Scientist: The target is a PIN domain-containing protein from Burkholderiaceae: MKALPTISKPVVLPDASVWFSAYAFGWGYRAFSIPAEVLREQLGAADTTRSQLALAFELGRKRISLSIEKCSSADAGERIALRTLDV

The starting binder is a nanobody, numbered sequentially along its chain: QVQLVESGGGLVQAGGSLRLSCAASGFTLSNYVIAWFRRAPGKEREFVAYIVVSDGSTEYTDSVKGRFTISRDHAKNTVSLQMNSLRPEDTAVYYCAKVELRGGKPIYYWGQGTRVTVSA

Predicted complex (target, then binder):
Amino acid sequence: MKALPTISKPVVLPDASVWFSAYAFGWGYRAFSIPAEVLREQLGAADTTRSQLALAFELGRKRISLSIEKCSSADAGERIALRTLDV
Amino acid sequence: QVQLVESGGGLVQAGGSLRLSCAASGFTLSNYVIAWFRRAPGKEREFVAYIVVSDGSTEYTDSVKGRFTISRDHAKNTVSLQMNSLRPEDTAVYYCAKVELRGGKPIYYWGQGTRVTVSA
């Protein structure tokens, strides 16, 4: 059984998107973004302030790891936008 | 039985410091997000800070950044809020909470609260 990817600390951008990277042996390094609306709608962020988006990310780490586990490798370090967390 | 108990509140002059403690009984904090909220007289409860107990990651509301520090003690099974440079606007009942995500919504398990009064 494969280990889930290890997710970095979140970086909240001025547009309220949240960036992170993830790593697992054999899976590699990949960069991602989550729009604020996904954090609000699927991870329960109360608003789009930095602290609330970061809180939703921290509470949702396991769900985020599960959703990215099956992602195909991205081209040459391009950041993958997560439009949903695979409900 | 599972409980969170806040302590360390009191009366302090502006510019002073207090250290609040949130002690867990009946469970270990290590797998949880623990947050502090406060309720000033006549106002809604507002977010102050959180800590991810497992890795020590923290965030603060902007009005307390640089003045408040949230920390953990695994051995004592506590989370603390060090409050420095206190202002009268910090007067509130302070609550700690365990925060979990259920069905895409945060669920809060609140303590009883500890009162902080900051005099001019």

Colleague: Nothing here is measured; all structures and effects on binding are model predictions.

Scientist: Should Y108→W in the binder's CDR3 be avoided?

Colleague: Yes, predicted binding drops sharply. Y108 only grazes target L55, and with tryptophan the binder cannot be placed reliably. So light a contact doesn't explain so large a loss.

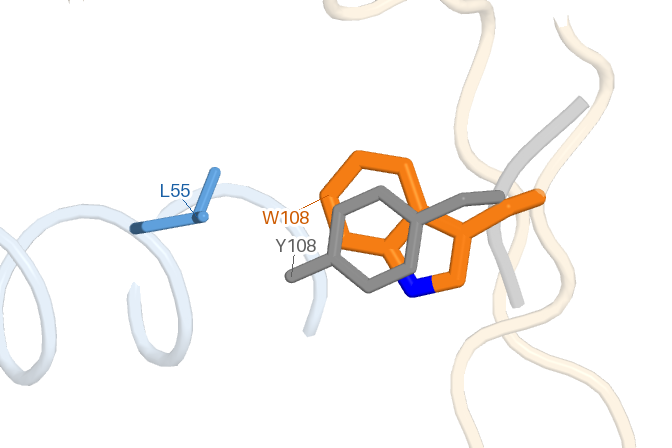
Y108→W beside target L55, with the old side chain gray, the new one orange and target residues blue. Only one of the repeated predictions is pictured each time, with dashes for its possible hydrogen bonds; the discussion ignores those that don't recur across predictions.

Scientist: Is V52→T in CDR2 tolerated without loss of affinity?

Colleague: No, much of the predicted affinity is lost. V52 rests against target E58, while the threonine design has no dependable pose. The side chains are similar in size, so swapping a methyl for a hydroxyl may be the problem.

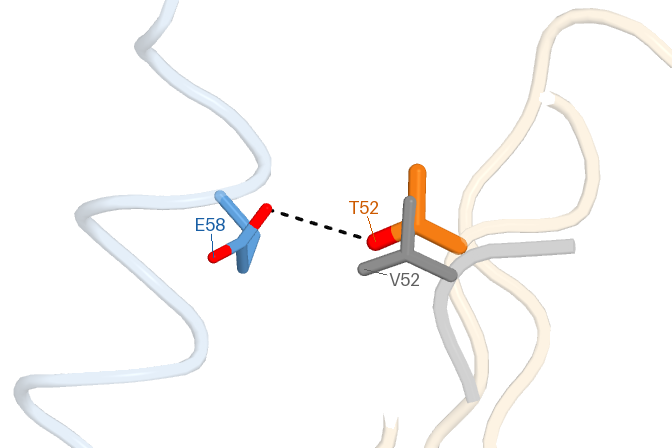
V52→T beside target E58.

Scientist: Does the nanobody bind better with S57→K in CDR2?

Colleague: No, it is predicted to bind far worse. Serine hydrogen-bonds to target K9; with lysine, no convincing complex emerges. A positive charge there plausibly repels K9.

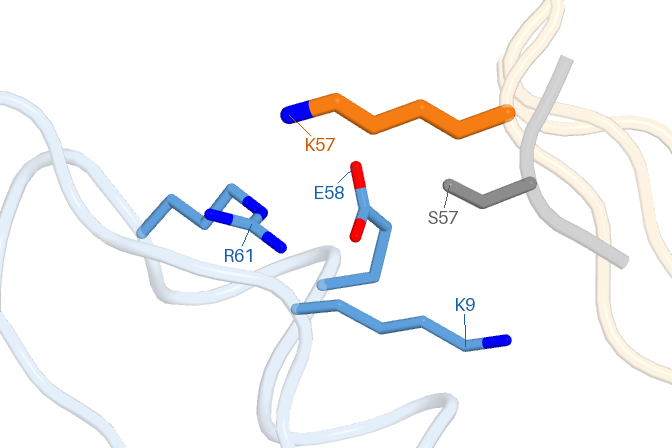
S57→K with target K9, E58 and R61.

Scientist: Should we avoid L101→Y in CDR3?

Colleague: Yes, modelled binding falls steeply. Leucine nestles against target L43 and L59, whereas tyrosine leaves the binder's placement uncertain. Its larger, polar-tipped ring may not fit against those leucines.

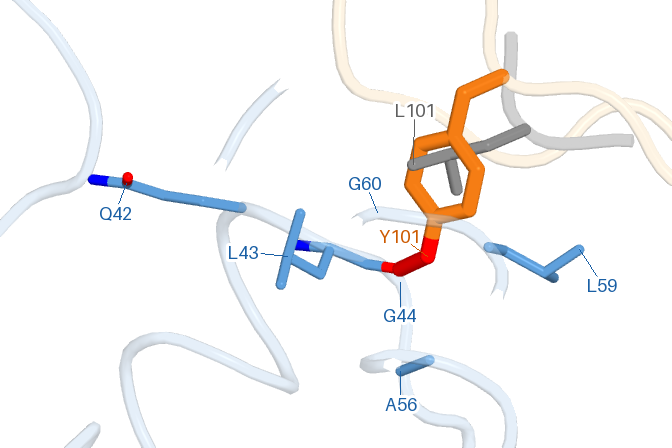
L101→Y with target Q42, L43, G44, A56, L59 and G60.

Scientist: Does affinity hold up with V33→I in CDR1?

Colleague: Yes, and predicted affinity even improves. Valine touches only target L59, while isoleucine reaches L55, E58 and L59 along a target helix. The extra carbon seems to extend the nonpolar contact. This becomes the working design.

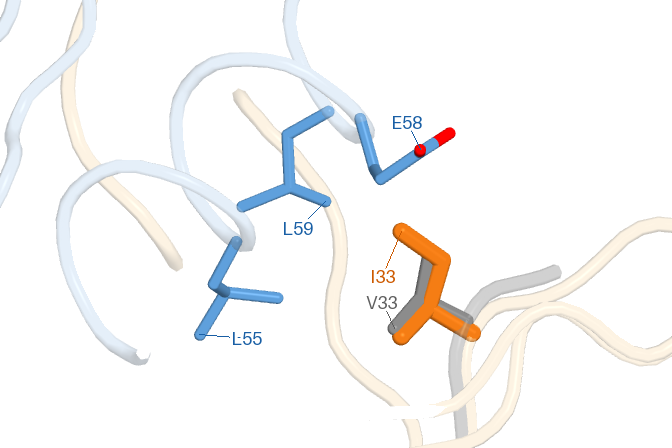
V33→I with target L55, E58 and L59.

Scientist: Is binding better with V99→I in CDR3?

Colleague: No, it is predicted to be about the same. Isoleucine keeps valine's contact with target L59 and adds L55, but the added contact brings no evident benefit. The working design keeps V99.

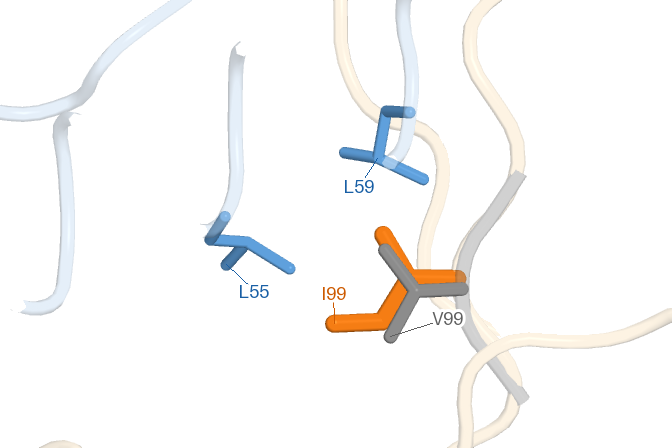
V99→I with target L55 and L59.

Scientist: Should V99→N be avoided?

Colleague: Yes, computed binding drops a long way. Where valine meets target L59, asparagine gives no trustworthy bound structure. Its amide would probably shed water without finding a hydrogen-bond partner on that leucine surface.

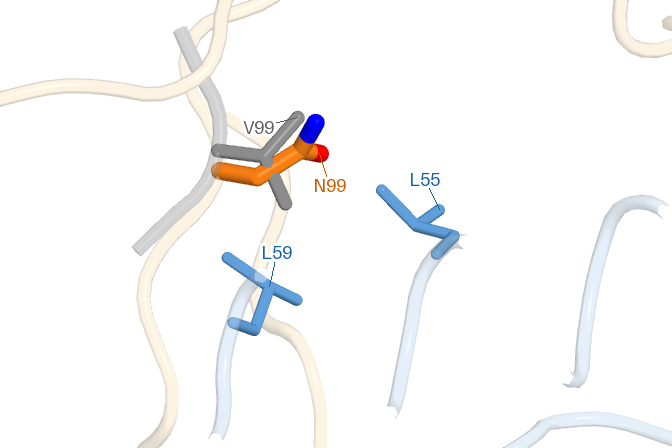
V99→N with target L55 and L59.

Scientist: Is L101→V tolerated without losing affinity?

Colleague: No, predicted affinity falls. Valine still meets target L59 but loses L43, suggesting that it is too short to span both. Taken with the tyrosine design, this points to a site sized for leucine.

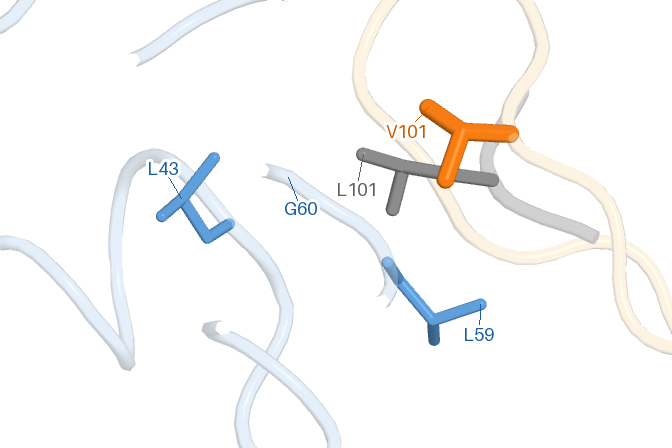
L101→V with target L43, L59 and G60.

Scientist: Does E59→N in the binder's CDR2 improve binding?

Colleague: No, modelled binding is worse. Glutamate forms a salt bridge with target R50 and touches A54. Asparagine instead hydrogen-bonds to R50 and touches target S51. The neutral amide probably cannot make up for the lost charge pairing.

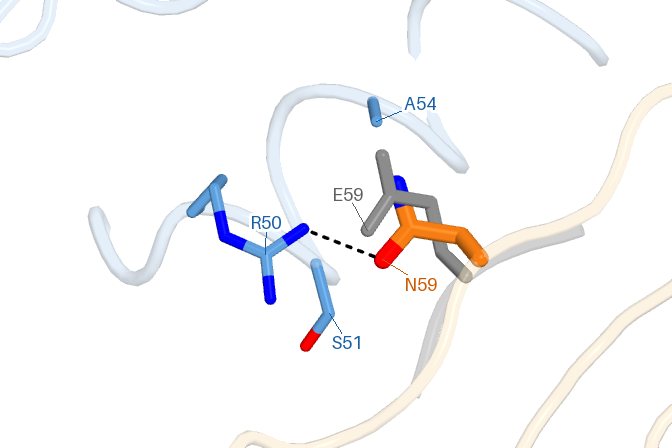
E59→N with target R50, S51 and A54.

Scientist: Is P106→L in CDR3 a mutation to avoid?

Colleague: Yes, binding is expected to weaken. Proline lies against G44 in a target loop, and leucine keeps that contact while adding target L55. The contacts don't explain the loss. Perhaps proline's rigidity helps hold CDR3 in shape.

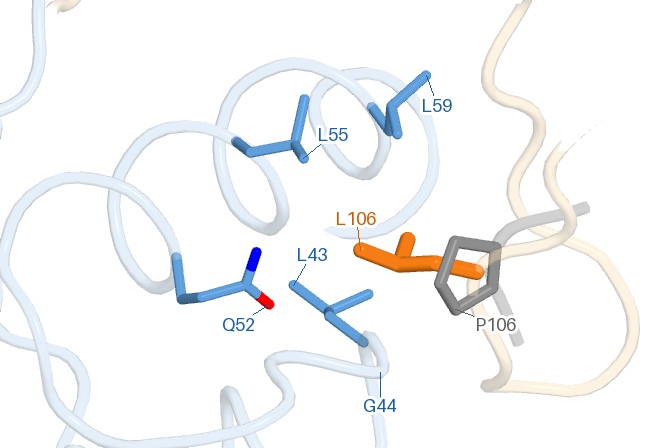
P106→L with target L43, G44, Q52, L55 and L59.

Scientist: Can the binder take I33→N without losing affinity?

Colleague: No, the predicted loss is large. Isoleucine covers target L55, E58 and L59, but with asparagine the model settles on no reliable pose. A polar amide likely suits this leucine-rich patch poorly.

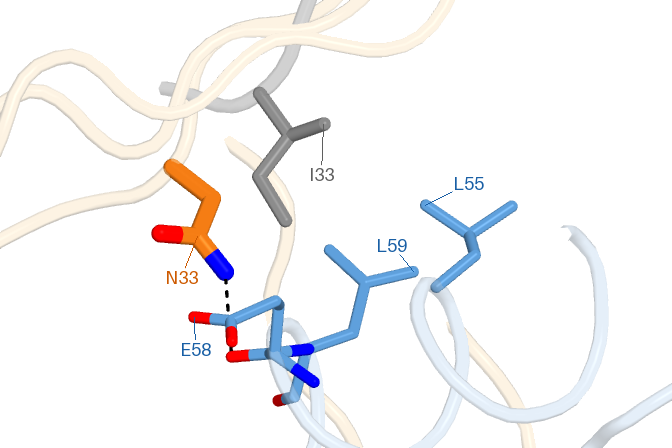
I33→N with target L55, E58 and L59.

Scientist: Does it bind better with I33→Y?

Colleague: No, far worse by prediction, again without a credible complex. The ring may be too bulky for the space isoleucine fills against the target helix. I33 stays.

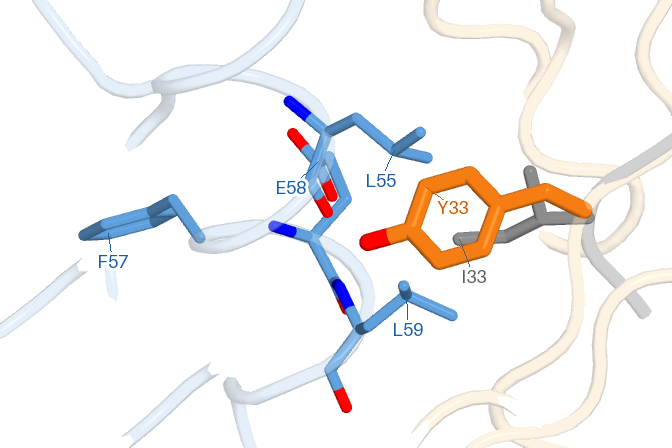
I33→Y laid onto the earlier design's pose, with target L55, F57, E58 and L59.

Scientist: Should T58→S in the binder's CDR2 be avoided?

Colleague: No, it boosts predicted binding. Neither side chain touches the target consistently, and neighbouring binder E59 loses its contact with target A54, so the contacts don't account for the gain. The working design now carries V33→I/T58→S.

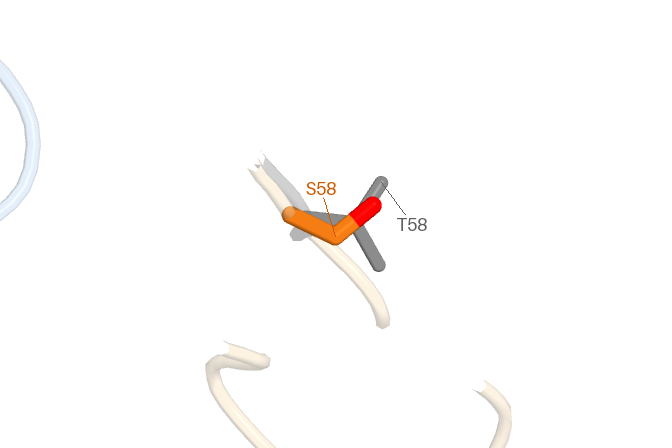
T58→S, with no target residue near enough to be drawn.

Scientist: Is Y50→M in CDR2 tolerated without loss of affinity?

Colleague: No, computed affinity falls sharply. Tyrosine lies across target A54, L55 and E58, and the methionine design cannot be positioned with confidence. A flexible chain may be a poor substitute for the broad ring.

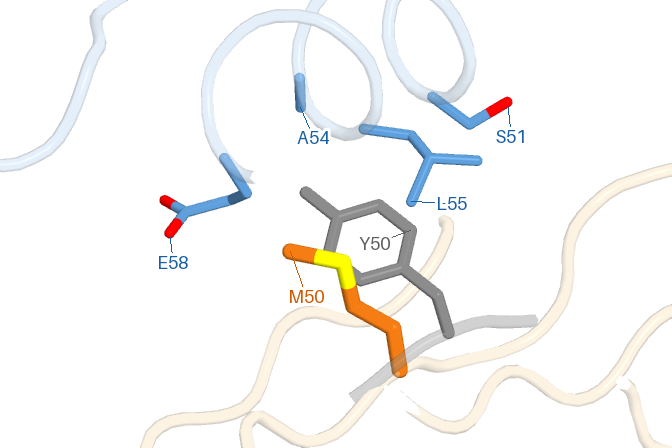
Y50→M with target S51, A54, L55 and E58.

Scientist: Does the nanobody bind better with V99→A?

Colleague: Yes, it is predicted to bind better. Alanine only brushes target L59, which valine presses against, and binder I33 loses its contact with target L55. Reduced contact doesn't explain a gain. A small residue may let CDR3 settle differently, though the neutral isoleucine result argues against simple crowding. A99 joins the working design.

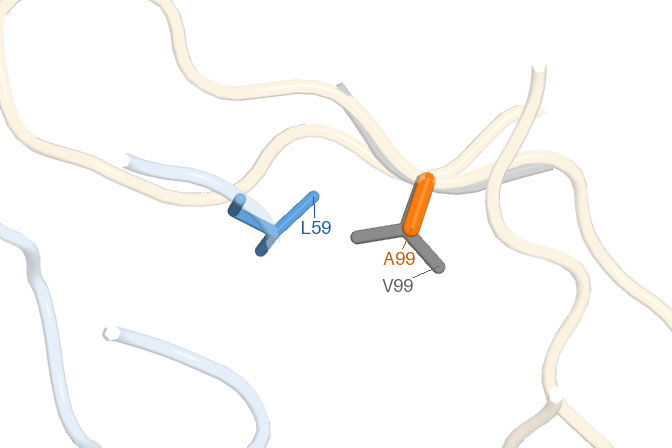
V99→A beside target L59.

Scientist: With A99 in place, should Y50→M be avoided?

Colleague: Yes, predicted binding drops, though less steeply than before. This time there is a pose to read: methionine keeps target L55 but loses A54 and E58. Binder E59 regains target A54, and binder D62 forms a salt bridge with target R50, but these apparently don't offset losing the ring. Y50 stays.

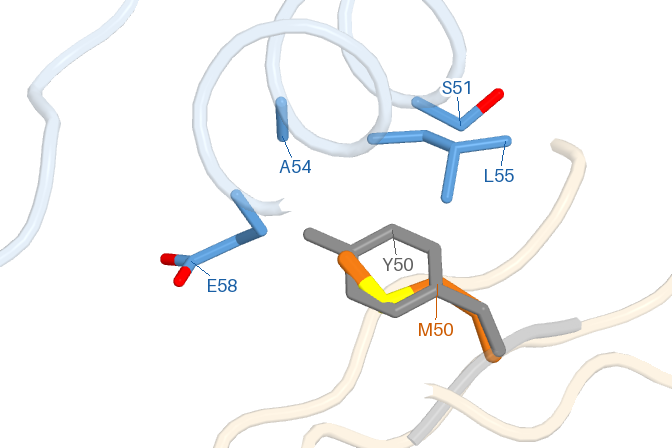
Y50→M in the A99 design, with target S51, A54, L55 and E58.

Scientist: Which design is best overall?

Colleague: V33→I/T58→S/V99→A, which has a confidently modelled interface and is predicted to bind far better than the start: QVQLVESGGGLVQAGGSLRLSCAASGFTLSNYIIAWFRRAPGKEREFVAYIVVSDGSSEYTDSVKGRFTISRDHAKNTVSLQMNSLRPEDTAVYYCAKAELRGGKPIYYWGQGTRVTVSA

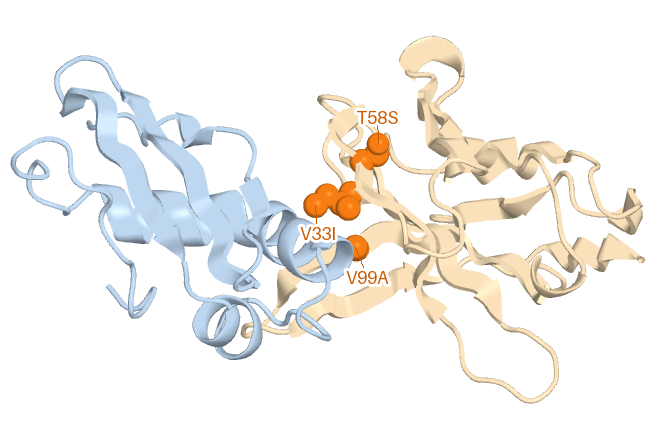
The final complex, with the target pale blue, the binder pale orange and the V33→I/T58→S/V99→A side chains as orange spheres.

Scientist: What does this target want from a binder?

Colleague: The predictions favor nonpolar side chains fitted to the target's helical surface around A54, L55, E58 and L59. On the binder, that means isoleucine at 33, the tyrosine ring at 50, valine at 52 and leucine at 101, which also reaches target L43. Around that core, they favor glutamate at binder 59, paired with target R50, and proline at 106 against target G44, whose backbone hydrogen-bonds to that of binder G104. They also prefer the smaller serine at binder 58 and alanine at 99, for reasons the contacts leave open.

They disfavor the polar replacements tried at binder 33, 52 and 99, bulky rings at 33 and 101, tryptophan at 108 and lysine at 57 near target K9. Shortening 101 to valine or trading the ring at 50 for methionine also costs predicted affinity. Added contact alone is a poor guide, as isoleucine at 99 and leucine at 106 show.